Interviewer: The target is aryl-sulfate sulfotransferase from Alphaproteobacteria, possibly just one domain of it.

Target sequence: MKKRSVSIRGHRTSLSLEDPFWDELLLLANESGTSVAGLITEIDKNRQAGLSSAVRIFVLQTLKQKAAACRTVSGVTD

Starting nanobody sequence: DVQLQESGGGLVQAGGSLRLSCAASGSLSNFHALGWWRQAPGKEREFVARIYLVGLTSLADSVKGRFTISIDSAENTLALQMNRLKPEDTAVYYCFAGDGRQYWGQGTQVTVSS

In silico complex, binder last:
Amino acid sequence: MKKRSVSIRGHRTSLSLEDPFWDELLLLANESGTSVAGLITEIDKNRQAGLSSAVRIFVLQTLKQKAAACRTVSGVTD
Amino acid sequence: DVQLQESGGGLVQAGGSLRLSCAASGSLSNFHALGWWRQAPGKEREFVARIYLVGLTSLADSVKGRFTISIDSAENTLALQMNRLKPEDTAVYYCFAGDGRQYWGQGTQVTVSS
């Protein structure tokens, strides 16, 4: 687990995030047309928990949604 | 393979409202992020609004309180409600969808006269 410093609304904030979560967050930010700092800012603005927890929950929920969509859309193998 | 088509653009007076819609060739529930960007003449494309299917929404500071992003599940469309429009909102508005790749619409012109 690594502490990472990001700028949120003009203030530097630290979050502790395991590398697999961080790596996925980078991919999700790119897929969403934003930076990782931008995505964290969006999560922070709407969070109901601590920032690191909110980020992990976002990553988990997004991956679960992607997995569900994959099962319903691409269930046929050519 | 995914096609996005914007509609609802046009000419409106300052203070007026417009509602943009974006239709996709597939279900919008297949994308983890949907949004709107815009590009004014001589400027770079800029973020306007984004909605994540897990429940987060985000708006650019310049449009907060005036624009609302939403998904119409019954019509399978992404919407942008634009209220209290200003001449500075004049731009081509692009629909965006993300699912591991980024998909962009062709754009719809919004012109706000003073």
């Amino acid at each position: 687990m690594k502490k990472r410093s990001v700028s949120i609304r003009g203030h530097r904030t630290s979050l502790s995030l395991e590398d697999p979560f961080w790596d996925e967050l980078l991919l999700l930010a790119n897929e969403s047309g934003t930076s990782v700092a931008g995505l964290i800012t969006e999560i922070d603005k709407n969070r109901q928990a601590g920032l690191s927890s909110a980020v992990r929950i976002f990553v988990l929920q997004t991956l679960k949604q992607k997995a569900a969509a994959c099962r319903t859309v691409s269930g046929v193998t050519d | 393979d995914v096609q996005l088509q914007e509609s609802g653009g046009g000419l409106v007076q300052a203070g007026g409202s417009l509602r943009l819609s974006c239709a996709a060739s597939g279900s919008l529930s297949n994308f983890h992020a949907l949004g709107w960007w815009r590009q004014a003449p001589g400027k770079e494309r800029e973020f306007v609004a984004r909605i994540y299917l897990v429940g987060l929404t985000s708006l650019a500071d310049s449009v907060k309180g005036r624009f609302t992003i939403s998904i119409d599940s019954a019509e399978n469309t992404l919407a942008l409600q634009m209220n209290r429009l200003k001449p500075e909102d004049t731009a081509v508005y692009y629909c965006f969808a993300g699912d591991g790749r980024q998909y962009w619409g062709q754009g719809t012109q919004v012109t706000v006269s003073s």

All structures and outcomes here are computed predictions, untested by experiment.

The first step is F31L/G98M, numbering sequentially along each chain. The binder's F31, in CDR1, grazes target Q65, and its G98, in CDR3, grazes target E31. What is the impact on binding strength?

Designer: Predicted binding strength falls sharply, and the variant has no reliable placement on the target. Methionine may crowd the loop or restrict a backbone that needs glycine, but the two mutations can't be separated here. The starting design remains the reference.

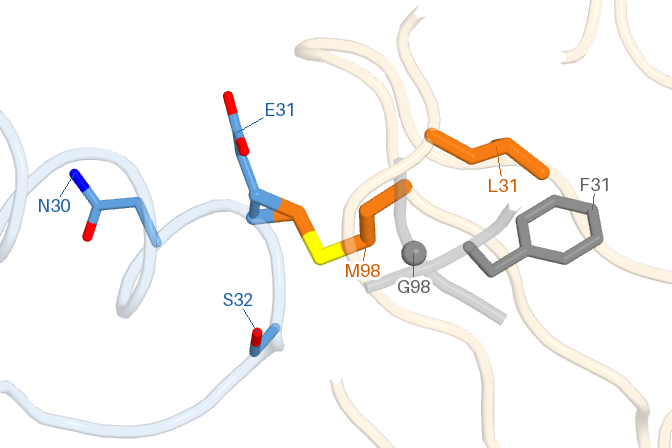
F31L/G98M near target N30, E31 and S32, with old side chains in gray, new ones in orange and target residues in blue. The close-ups each come from a single predicted structure, whose polar contacts are dashed; some don't hold up in repeat predictions, and the text doesn't count them.

Interviewer: Y52 in the binder's CDR2 rests against target S32, L39, E42 and F58, and hydrogen-bonds to E42. Does binding get worse or better with Y52V?

Designer: Much worse, the prediction says, with no clear binding arrangement. Valine probably cannot span the surface the ring covers, and it has no hydroxyl to offer E42.

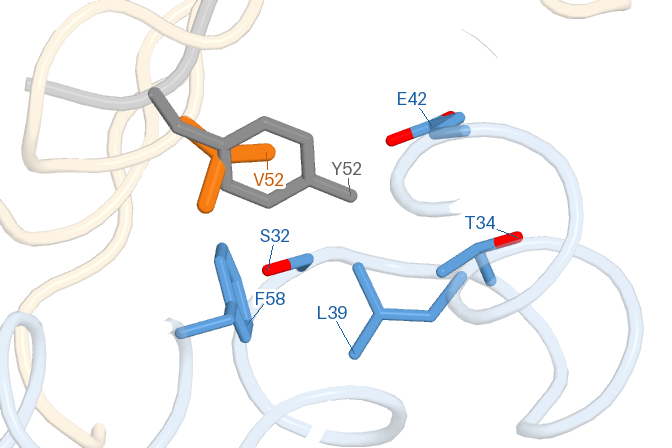
Y52V with target S32, T34, L39, E42 and F58.

Interviewer: The binder's F96, at the base of CDR3, lies against target S32. With F96Y, would it hold the target more firmly?

Designer: No, less firmly by prediction, and its position becomes uncertain. Only a hydroxyl is added, so I suspect that group lacks either room or a hydrogen-bonding partner.

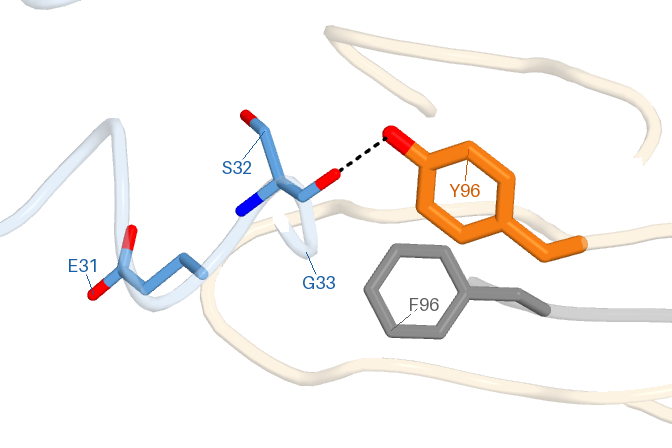
F96Y with target E31, S32 and G33.

Interviewer: Take F96Y/Q102F. Besides F96's contact with target S32, this involves Q102 in CDR3, which hydrogen-bonds to the backbone of target N30. Could the pair cost some grip?

Designer: Yes, the predicted grip loosens, and no dependable complex emerges. Phenylalanine cannot make glutamine's hydrogen bond, but F96Y is already unfavorable alone, so the effect of Q102F is unclear.

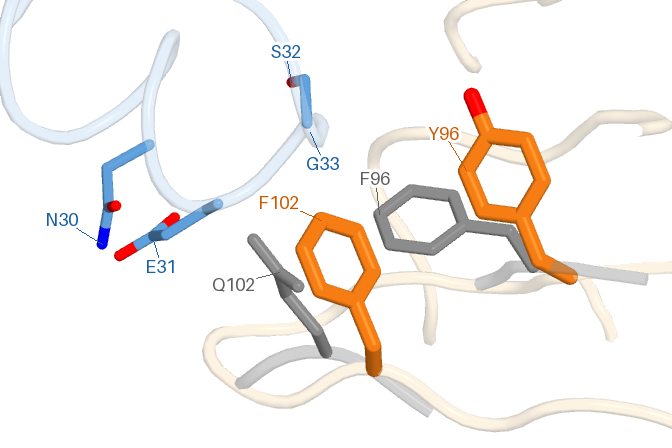
F96Y/Q102F with target N30, E31, S32 and G33.

Interviewer: L56 in CDR2 nestles against target I43, N46 and F58. What does L56N do to binding strength?

Designer: It is predicted to decrease, leaving the docking unresolved. Asparagine is close to leucine in size but polar, and probably a poor partner for the target's greasy I43 and F58.

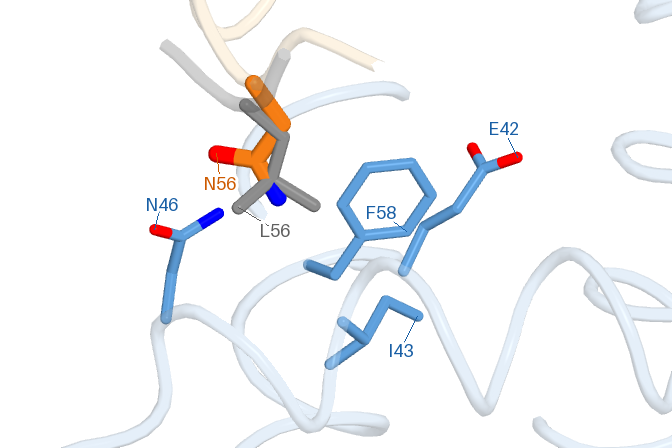
L56N with target E42, I43, N46 and F58.

Interviewer: The binder's S58, also in CDR2, touches target E42 and hydrogen-bonds to it. Is S58R worse or better?

Designer: Worse, most likely, and the prediction settles on no firm placement. Arginine beside a glutamate sounds attractive, but binder R50 already pairs with E42, and target K45 is nearby. A long, positive side chain may be crowded or repelled where serine fits.

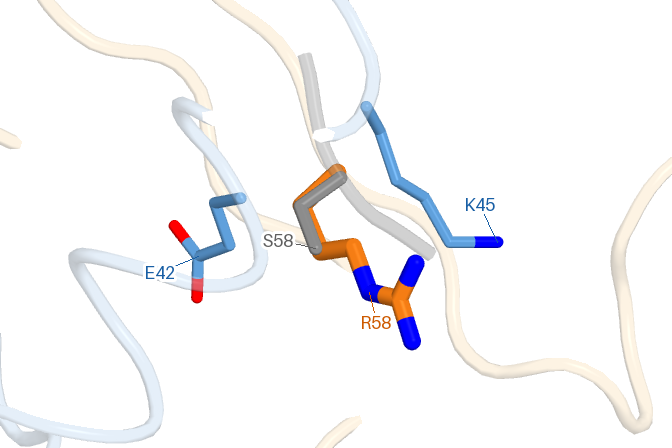
S58R with target E42 and K45.

Interviewer: Consider F31R/Y52R. Binder F31 only brushes target Q65, while Y52 contacts S32, L39 and F58 and bonds to E42. Would the hold be firmer?

Designer: No, the predicted hold is far weaker, with no trustworthy geometry. Arginine at 52 would put a charge against the target's L39 and F58, which could be reason enough, though F31R may contribute.

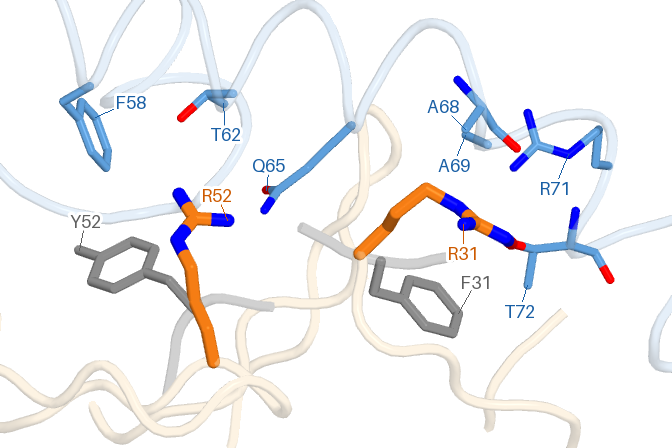
F31R/Y52R with target F58, T62, Q65, A68, A69, R71 and T72.

Interviewer: Could F31V alone, replacing the ring that skims target Q65, cost the binder some grip?

Designer: No, the predicted grip stays about as before. Valine makes no lasting contact with the target, while binder S29 now meets target A69 and binder L56 meets E42. The ring seems to contribute little. With no gain, the mutation is not kept.

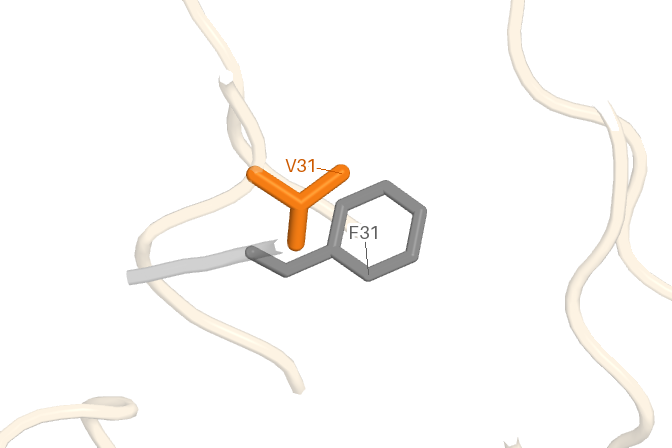
F31V, with no target residue close enough to be drawn.

Interviewer: T57 in CDR2 makes only glancing contact with target N46. What is the impact of T57P?

Designer: Predicted binding strength decreases, and the binder's placement is in doubt. So faint a contact hardly explains that. Proline restricts the backbone and removes its amide hydrogen, which could displace the neighboring binder residues L56 and S58.

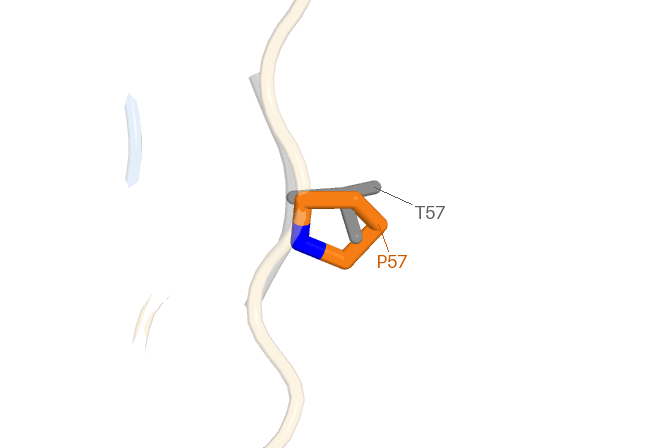
T57P, with no target residue near enough to show.

Interviewer: Back to binder Y52, with its ring against target S32, L39 and F58 and its hydrogen bond to E42. Worse or better with Y52N?

Designer: Far worse by prediction, again without a convincing complex. Asparagine can form hydrogen bonds, but is probably too short to reach E42 or cover the nonpolar patch. The valine and arginine variants also fit a need for tyrosine's combination of ring and polar tip.

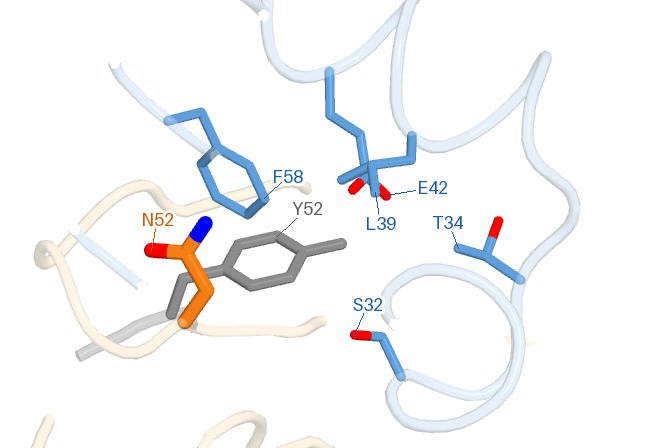
Y52N laid onto the earlier design's pose, with target S32, T34, L39, E42 and F58.

Interviewer: Would L56D, replacing the leucine that lies on target I43, N46 and F58, give a firmer hold?

Designer: No, a looser one is expected, and the binding arrangement is uncertain. Like asparagine, aspartate probably suits this nonpolar patch poorly, and it also brings a negative charge near target E42.

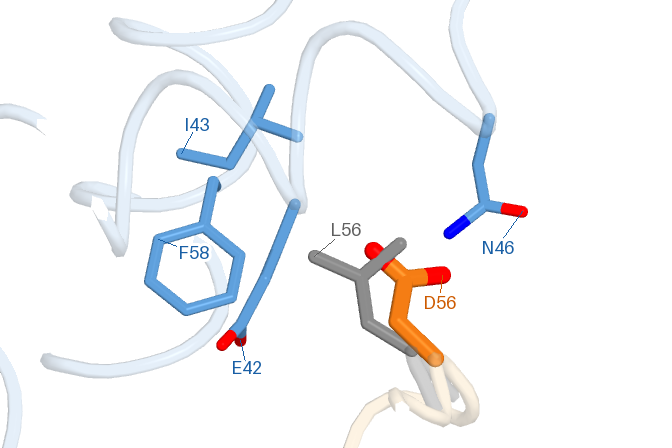
L56D with target E42, I43, N46 and F58.

Interviewer: The binder's H32, in CDR1, sits against target L28, E31 and T62 and hydrogen-bonds to E31. Could H32W cost some grip?

Designer: Yes, the computed grip loosens, with no well-defined pose. Tryptophan's double ring may be too large for the space, or may point its hydrogen-bond donor away from target E31.

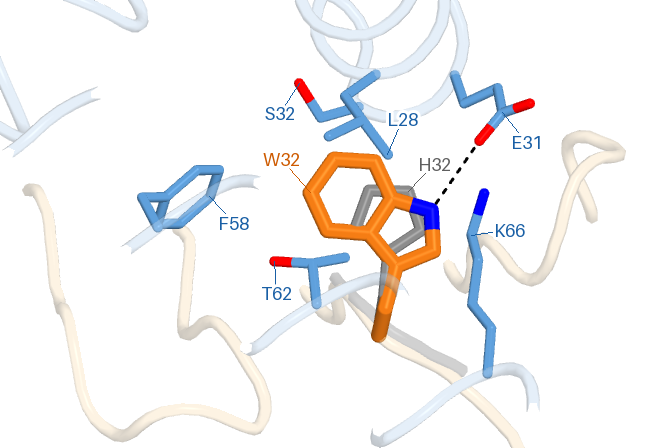
H32W with target L28, E31, S32, F58, T62 and K66.

Interviewer: R50 in CDR2 forms a salt bridge with target E42, hydrogen-bonds to the backbone of S32 and leans on T34. What does R50T do?

Designer: Predicted binding strength drops steeply, and the binder finds no reliable seat. Arginine's length and charge let it link separate parts of the target, which a short, neutral threonine presumably cannot do. The reference is still the starting design.

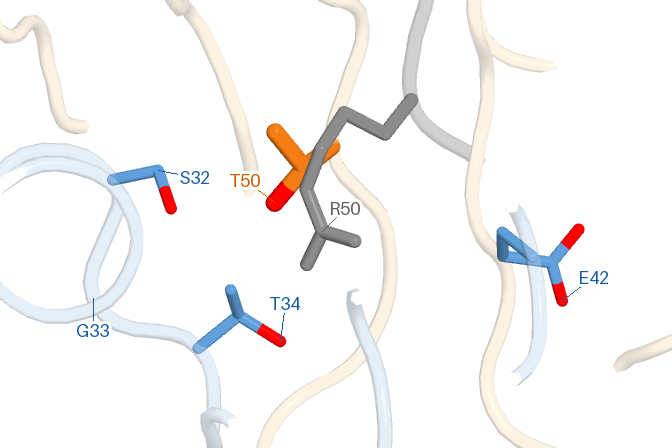
R50T with target S32, G33, T34 and E42.

Interviewer: The binder's A33, in CDR1, touches target S32. Is binding worse or better with A33V?

Designer: Better, most likely. In the prediction, valine keeps that contact, and the backbones of binder S29 and F31 gain hydrogen bonds to target Q65, while binder H32 loses touch with L28. The extra bulk may fill space beside target S32 and nudge the loop. A33V becomes the reference.

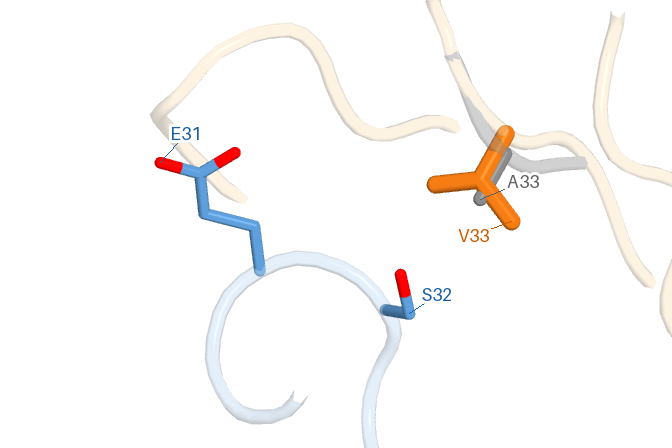
A33V with target E31 and S32.

Interviewer: R101 in CDR3 has no consistent contact with the target. With R101G added to the new reference, would the hold be firmer?

Designer: Yes, it is predicted to be firmer. Glycine just grazes target E31, and binder H32 regains L28 and gains packing against E31. However, binder F31 loses its bond to Q65, and binder D99 comes close to the like-charged E31. The contacts don't fully explain the gain, though glycine may let CDR3 settle more easily. The reference is now A33V/R101G.

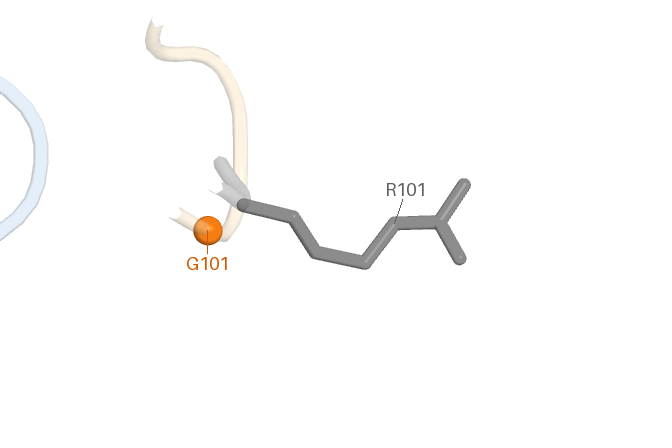
R101G, with no target residue within drawing range.

Interviewer: Now L53Q/D99S. The binder's L53, in CDR2, lies against target Q65. Its D99, in CDR3, sits near target E31 and forms a salt bridge with K66. Could this cost some grip?

Designer: No, the predicted grip tightens. Q53 still contacts Q65, and S99 lightly touches E31 and K66. Relieving the repulsion with E31 may outweigh the lost salt bridge, and glutamine may suit its polar neighbor better than leucine does. Neither mutation is tried alone, so neither gets the credit. Both join the reference.

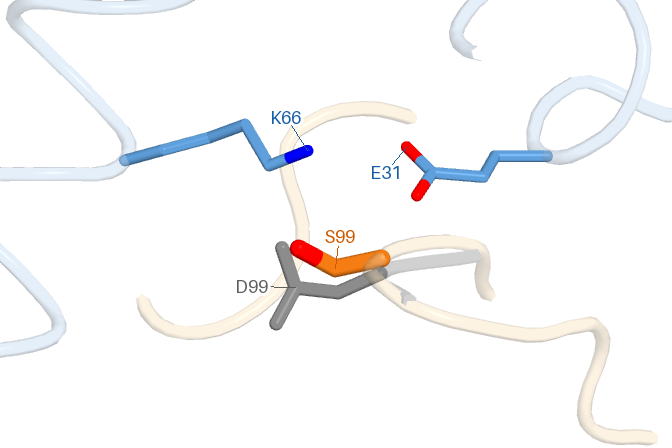
D99S with target E31 and K66.

Interviewer: On that reference, binder L56 still rests on target I43, N46 and F58. What is the impact of L56W?

Designer: Predicted binding strength decreases. Tryptophan keeps those contacts and adds target E42, but binder R50 loses its packing against E42. The large ring may disturb the arrangement around that glutamate. Together with asparagine and aspartate, this suggests the site needs leucine's size as well as its nonpolar character. Leucine stays.

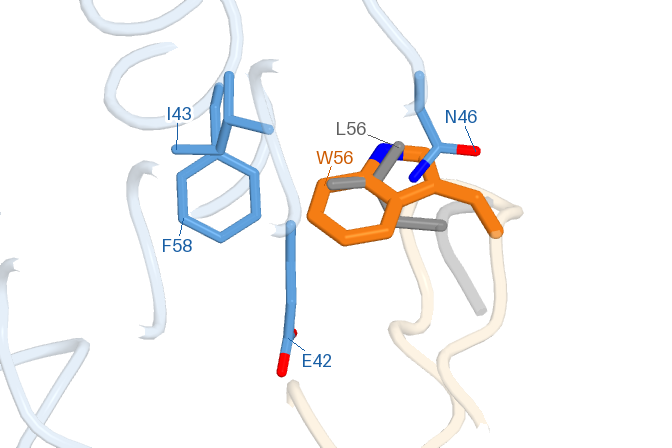
L56W with target E42, I43, N46 and F58.

Interviewer: Which design is best overall?

Designer: The one carrying A33V/L53Q/D99S/R101G. It is predicted to bind far better than the start, although confidence in its interface is only moderate.

Final sequence: DVQLQESGGGLVQAGGSLRLSCAASGSLSNFHVLGWWRQAPGKEREFVARIYQVGLTSLADSVKGRFTISIDSAENTLALQMNRLKPEDTAVYYCFAGSGGQYWGQGTQVTVSS

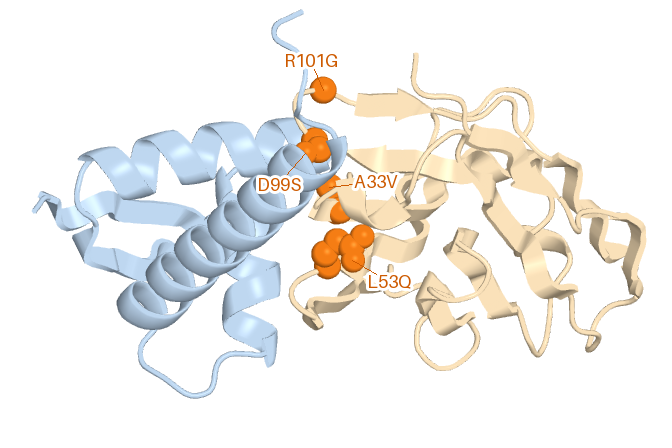
The whole final complex, with the target pale blue, the binder pale orange and side chains that differ from the start as orange spheres.

Interviewer: So what does this target want from a binder?

Designer: The predictions favor keeping the CDR2 core. Target E42 is met by the long, positive R50, the hydroxyl of Y52 and the small, polar S58. The nonpolar surface formed by target L39, I43 and F58 is covered by Y52's ring and a medium-sized aliphatic L56. Binder V54 also contacts F58, though it is never varied.

Around target E31 and S32, they favor a close fit: histidine at binder position 32, valine at 33 and phenylalanine at 96. In the model, the backbone of binder G100 bonds to E31, Q102 bonds to the backbone of N30, and framework W37 rests on target G33.

The predicted gains come from modest extra bulk at binder position 33, glycine at 101, and glutamine at 53 together with serine at 99. The predictions argue against shortening R50 or Y52, putting polar or oversized residues at 56, enlarging H32, S58 or F96, and placing proline at 57.